A nanobody against an anti-sigma factor antagonist

The target was the anti-sigma factor antagonist from Hydrogenophilales bacterium 28-61-23. The site on it was made of two helical segments and their adjoining loops.

Target sequence: MQIKLEAAPNKAVLKLNGRFDFHSHRDFRTAYEDAMQETGVHEIVIDFQDVDYLDSSALGMLLLLREKSEAVGKTVSLTGLQGMVKQVLEIANFGKLFTVTG

Starting nanobody (VHH): QVQLVEYGGGSVQAGGYLRLSCVASGSISGSLALGWYRQAPGKERELVASIYYDGSTNYADSVKGRFTISRDNAKNTVYLQMNSLKPEDTAVYYCAALYSLIELRIYWGQGTQVTVSS

Predicted structure:
Amino acid sequence: MQIKLEAAPNKAVLKLNGRFDFHSHRDFRTAYEDAMQETGVHEIVIDFQDVDYLDSSALGMLLLLREKSEAVGKTVSLTGLQGMVKQVLEIANFGKLFTVTG
Amino acid sequence: QVQLVEYGGGSVQAGGYLRLSCVASGSISGSLALGWYRQAPGKERELVASIYYDGSTNYADSVKGRFTISRDNAKNTVYLQMNSLKPEDTAVYYCAALYSLIELRIYWGQGTQVTVSS
């Protein structure tokens, strides 16, 4: 999976491309930890527009991201959900745990 | 492979009730989530209700307070109690199960028709 970090006012956008699976865990953690260290960032946005697959490790990585963000007073939003990824996150009720936009 | 079969669809007048059931060929106690989706003609399939492995539930806004999801692990069955039915609830209802066995996968039933006449 490729990860592109884009800065915006008050938020960091992690644009994911490809398969979000257990091979992605180090790169994903590095990306969001870098975003969390930015003092001007209050929201971390995970963009799934170009993600066509995720596994159970990806669900766990999202939950860990939420836990760490809450600990530092930052929120996590998910956007660009499509296809199988949208259906998995919907049935797993990630909308109760994350703000889901777009 | 997990197979899901829906039962209990049919026709009912507005204000009526139906109870859908979905029987799984495998244990539902091993699923991460179970749910019901629906698809009306010309519309996208939408989540109606889901129940997670921890027992927590979620409902679409359009059905909150009228529909109730439940599960019976001993019978490998998930239910949808549909009360105060409206013509807008007319759709094919699909059972869905999220498992993480070899891979994370949603299994789908074939669907059951629910028709609500005014």

Residues are numbered sequentially along each chain, not by an antibody scheme. One part of the target's site ran from Y53 to L59 and the other from M84 to K96, mixing hydrophobic residues such as L54, V88 and I91 with polar ones such as S56, Q87, E90 and N93. All the structures and outcomes here were computed, and none was measured in the laboratory. Each mutant was made from the running best, initially the starting nanobody, and compared with it; only improvements were carried forward.

I106V, in CDR3, was predicted to be damaging. The isoleucine had rested against target Q87 and V88, and with valine the nanobody could not be placed reliably. Losing a methyl group may have loosened that packing, but there were no dependable new contacts to inspect.

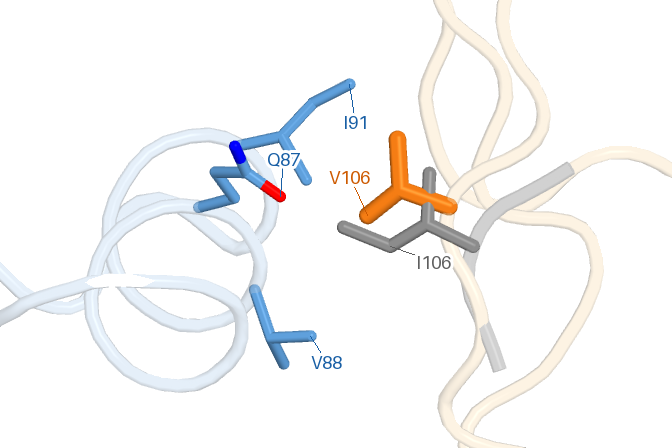
I106V beside target Q87, V88 and I91, with the old side chain in gray, the new one in orange and target residues in blue. Here and below, any dashes link polar atoms that lie close in one sampled model; only those that persist from model to model count as bonds in the text.

I106N was computed to be strongly unfavorable. Again no dependable binding mode emerged. Asparagine is close to isoleucine in size, but its amide would presumably give up water for little return next to target V88. I106 stayed.

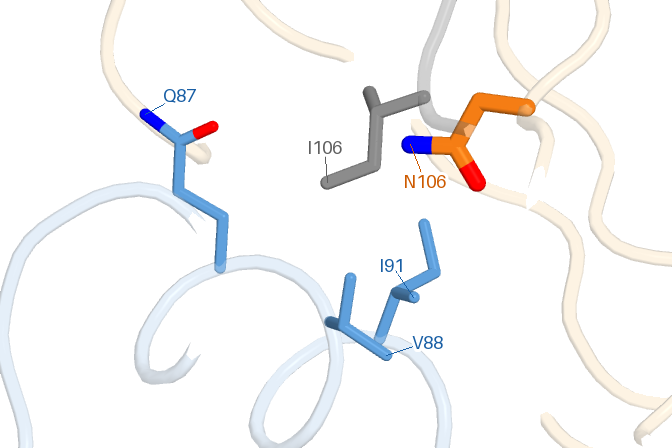
I106N with target Q87, V88 and I91.

L104E, also in CDR3, was expected to reduce affinity sharply. The leucine had bridged the two parts of the site, touching target L54, D55, L59 and V88. The mutant's position on the target was uncertain, but a carboxylate would probably be costly among these hydrophobic residues and close to an aspartate.

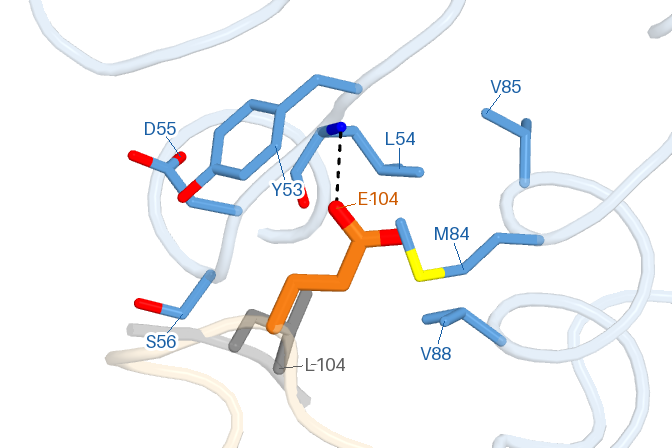
L104E among target residues including L54, D55, M84 and V88.

The CDR3 mutation S100G was predicted to be tolerated, with no net gain. The serine's hydrogen bond to target S56 disappeared, but the backbones of nanobody L101 and I102 bonded to that residue instead, and nanobody L104 packed against it. These changes apparently cancelled out, and the serine was retained.

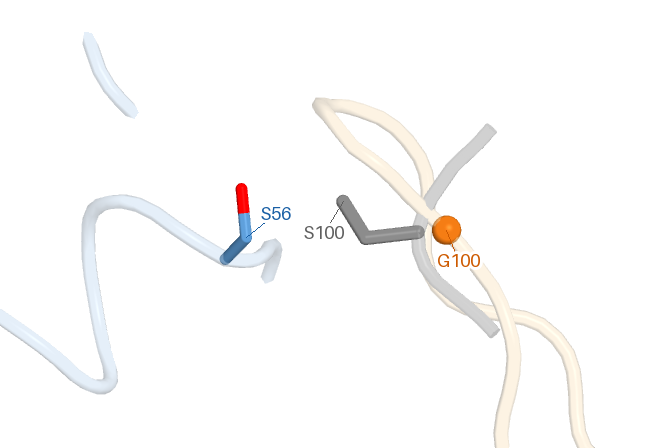
S100G next to target S56.

Y52L, in CDR2, was predicted to be advantageous. The tyrosine had lain across target I91, A92 and N93 and hydrogen-bonded to both the backbone and side chain of N93, whereas leucine touched only A92. Those losses did not explain an improvement, although the smaller side chain may have been easier to accommodate. This mutant became the running best.

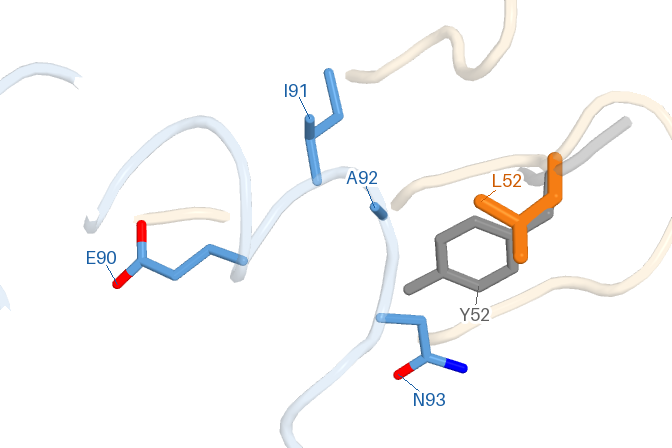
Y52L with target E90, I91, A92 and N93.

I106V, now alongside L52, was computed to be strongly unfavorable. Valine met target Q87 and V88 just as isoleucine had, so the contacts offered no clear reason for so large a penalty. The running best kept its isoleucine.

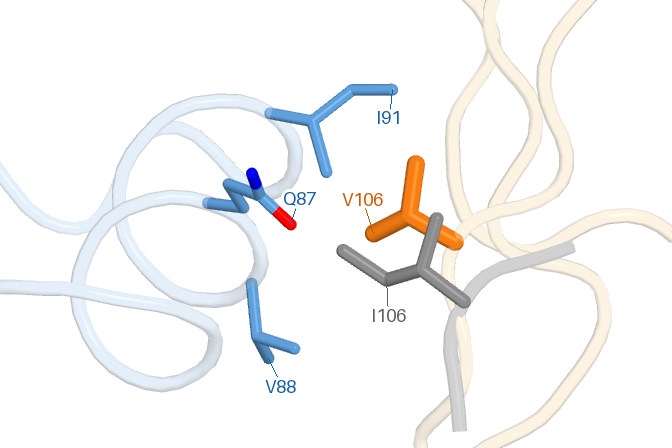
I106V near target Q87, V88 and I91.

With E103G in CDR3, predicted affinity was essentially unchanged. The glutamate had only grazed target Y53, while glycine made a backbone hydrogen bond to it. Nanobody L104 also gained a main-chain hydrogen bond with target L54 and packing against S56. Glycine seemed to let the loop lie closer, but without a net benefit it was not adopted.

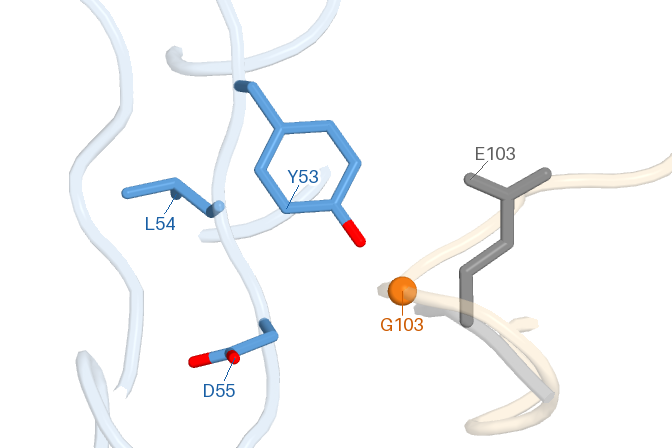
E103G alongside target Y53, L54 and D55.

A96F, at the base of CDR3, was expected to reduce affinity. Alanine had scarcely reached target I91, and phenylalanine packed against it. New contacts formed with target E90, R19 and Y53, but nanobody A33 and S50 lost their packing against target I91, and nanobody L52 came away from target A92. The ring appeared to make its own contact by displacing others.

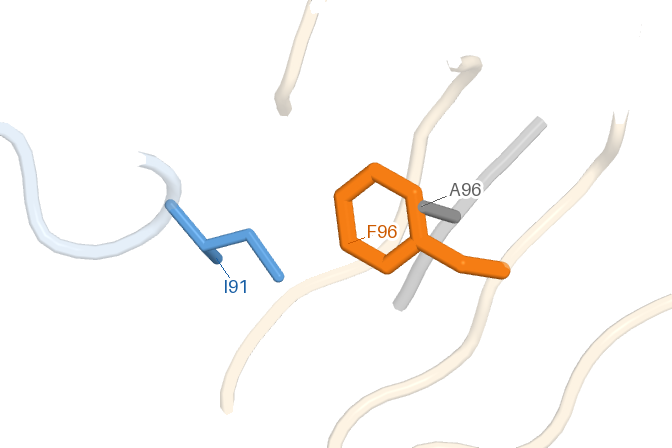
A96F next to target I91.

The triple mutation L101F, E103G and I106V was computed to be favorable. Position 101 had no persistent target contact before or after. G103 again bonded through its backbone to target Y53, nanobody L104 paired with the main chain of target L54, and V106 kept the packing against target Q87 and V88. Nanobody Y37 moved its hydrogen bond from the backbone of target Q87 to E90, which it also packed against, while nanobody S50 lost its bond and packing with target I91.

No single mutation could take the credit: E103G alone had been neutral, I106V alone unfavorable, and L101F was never tried separately. All three were carried forward in the new running best.

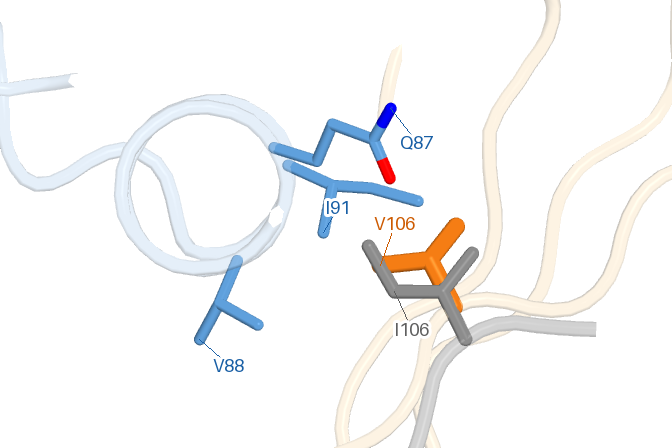
I106V, from the triple mutant, with target Q87, V88 and I91.

With S100T, predicted affinity was lower. In this running best the serine only brushed target S56, and threonine did no more. Its branched side chain may have suited the loop less well, though the contacts did not show why.

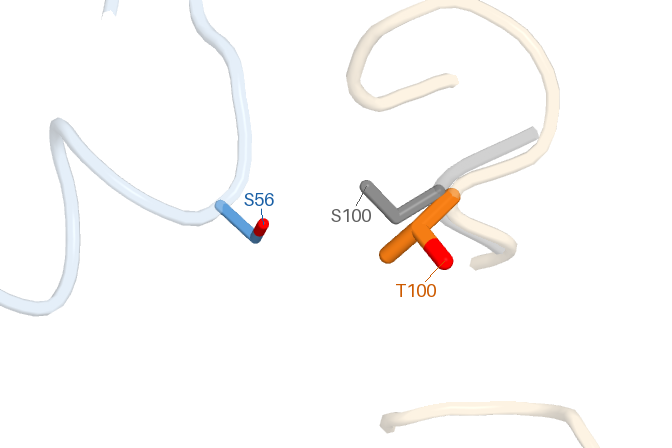
S100T beside target S56.

The reversion L52Y was predicted to be damaging. Tyrosine preserved the packing against target A92 and added hydrogen bonds to the backbone of target I91 and N93. Leucine had thus been preferred in two backgrounds, suggesting that such bonds did not repay the cost of fitting in the ring and desolvating its hydroxyl.

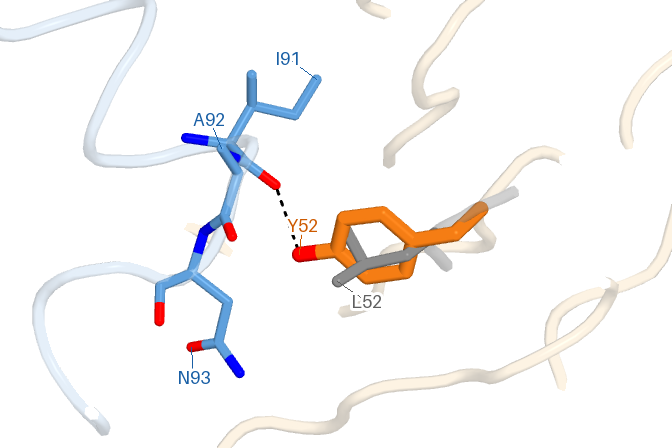
L52Y with target I91, A92 and N93.

Together, A96Y, L98I and I102E in CDR3 were expected to reduce affinity greatly. Y96 packed against target I91 and bonded to its backbone, I98 kept the leucine's contacts with target V88 and I91, and E102 lost a glancing contact with target Y53. The whole nanobody shifted, bringing its L32 onto target D55, S56 and L59, while its A33 left target I91 and its Y37 left target E90. A ring at 96 was a plausible cause, given A96F, but the three effects could not be separated.

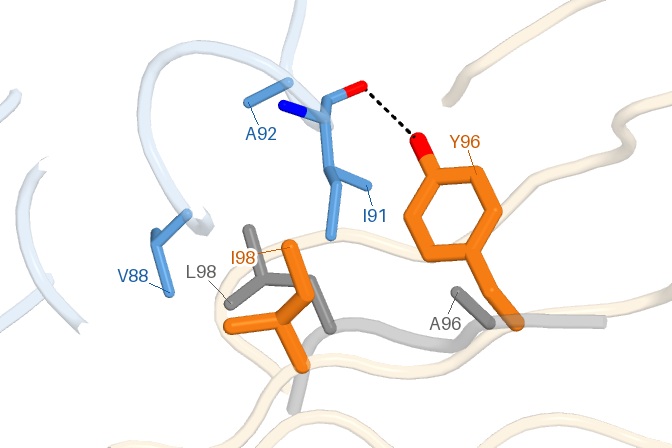
L98I and A96Y near target V88, I91 and A92.

S31A and L32I in CDR1, with D54N in CDR2, were predicted to be tolerated but brought no improvement. Of the original residues only L32 had reached the target, lightly at S56, and none of the replacements made a lasting contact. These conservative changes were probably too peripheral to matter, and they were not kept.

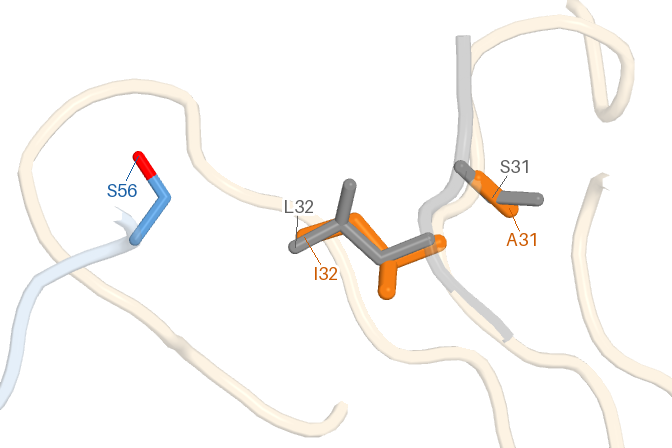
L32I and S31A with target S56.

L32D and L34V in CDR1, with S50L in CDR2, were computed to be highly unfavorable. The original contacts had all been marginal, L32 with target S56 and the other two with target I91, yet the mutant had no well-defined placement. The new charge, a disturbed nanobody core at 34 or crowding at 50 could each have contributed.

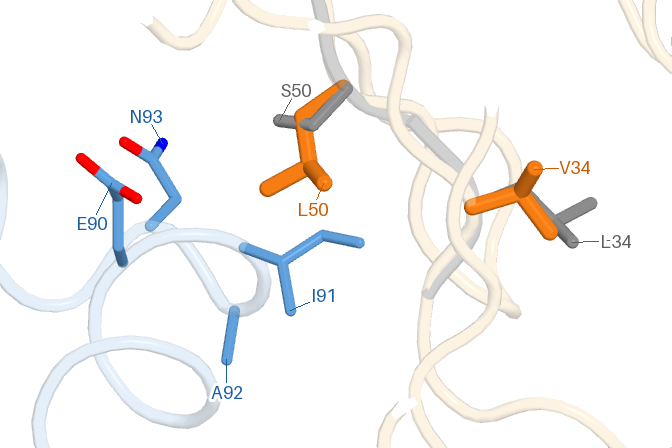
S50L and L34V laid onto the earlier design's pose, with target E90, I91, A92 and N93.

S100D was expected to enhance affinity. Where serine had hardly engaged target S56, aspartate packed against target D55 and S56 and hydrogen-bonded to both the backbone and side chain of S56. That residue lay at the start of a helix, where exposed backbone amides often welcome a carboxylate. Such a capping interaction could explain why aspartate helped where glycine and threonine had not, despite the nearby charge of target D55. This mutant became the running best.

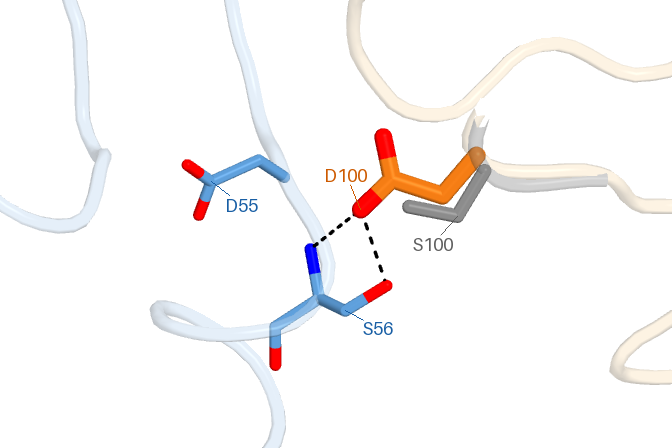
S100D beside target D55 and S56.

G35D, in CDR1, was predicted to be severely damaging. Aspartate pressed against target I91, which glycine had only just reached. Nanobody R45 gained a salt bridge to target E90, and hydrogen bonds formed to target N93 and Y53. However, nanobody Y37 lost its bond to target E90, and nanobody L47 and N58 lost their packing against target E90 and N93, respectively. Forcing a charge against a hydrophobic side chain likely outweighed the gains.

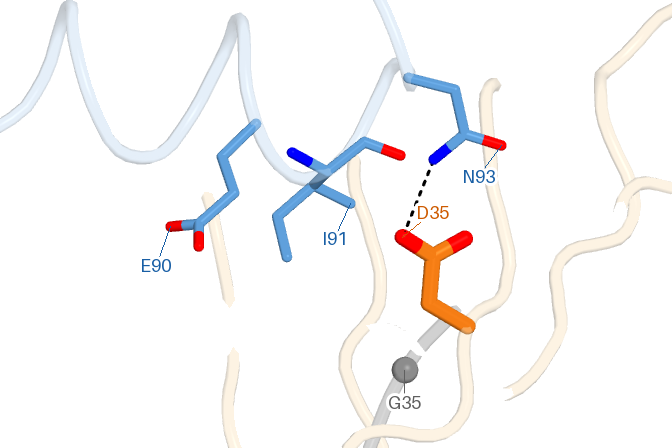
G35D with target E90, I91 and N93.

I102G left predicted affinity about the same. A slight contact with target Y53 gave way to a backbone hydrogen bond, which suggested that the isoleucine side chain contributed little, or that the bond made up for its loss. The running best was unchanged.

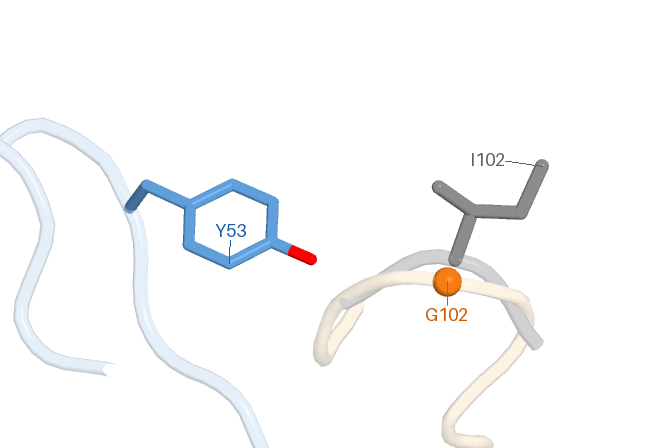
I102G next to target Y53.

With V106Q, predicted affinity was much lower. Glutamine still lay against target Q87 but exchanged V88 for I91, and the backbone of nanobody I102 gained a bond to target Y53. As with asparagine, an amide seemed a poor substitute for an aliphatic group beside target V88.

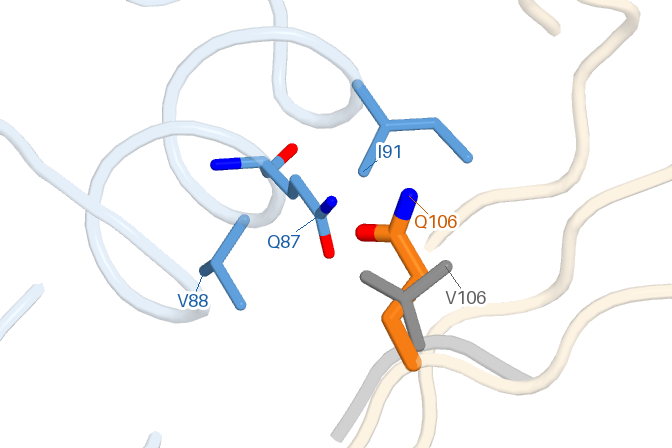
V106Q with target Q87, V88 and I91.

The best design overall carried Y52L, S100D, L101F, E103G and I106V. It was computed to be far more favorable than the start, and its interface was predicted with confidence.

Final sequence: QVQLVEYGGGSVQAGGYLRLSCVASGSISGSLALGWYRQAPGKERELVASILYDGSTNYADSVKGRFTISRDNAKNTVYLQMNSLKPEDTAVYYCAALYDFIGLRVYWGQGTQVTVSS

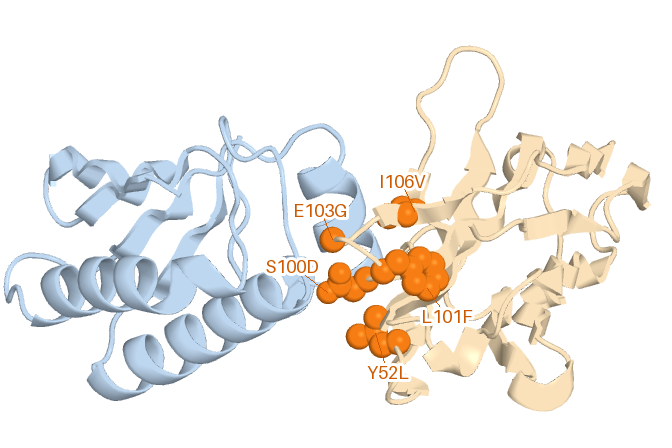
The final complex, with the target in pale blue, the nanobody in pale orange and the side chains that differ from the start as orange spheres.

Taken together, the predictions favored a binder that covered the target's hydrophobic patch with aliphatic side chains. Nanobody L104 spanned target L54, L59 and V88, nanobody L98 covered target V88 and I91, and nanobody A33 also met target I91. Position 106 did best with isoleucine or valine, the latter only in company with F101 and G103, and position 52 did better with leucine than tyrosine. At the polar rim, the favored design had an aspartate at 100 bonding to target S56, with the CDR3 backbone running along target Y53 and L54. Nanobody Y37 and L47 at target E90, N58 at target N93 and K96, and W108 at target Q87 completed the interface, although none was varied.

The predictions argued against a carboxylate at nanobody positions 35 or 104, an amide at 106, threonine at 100 and an aromatic ring at 96. They also gave little reason to pursue extra hydrogen bonds for their own sake, especially at the expense of the existing packing around target V88 and I91.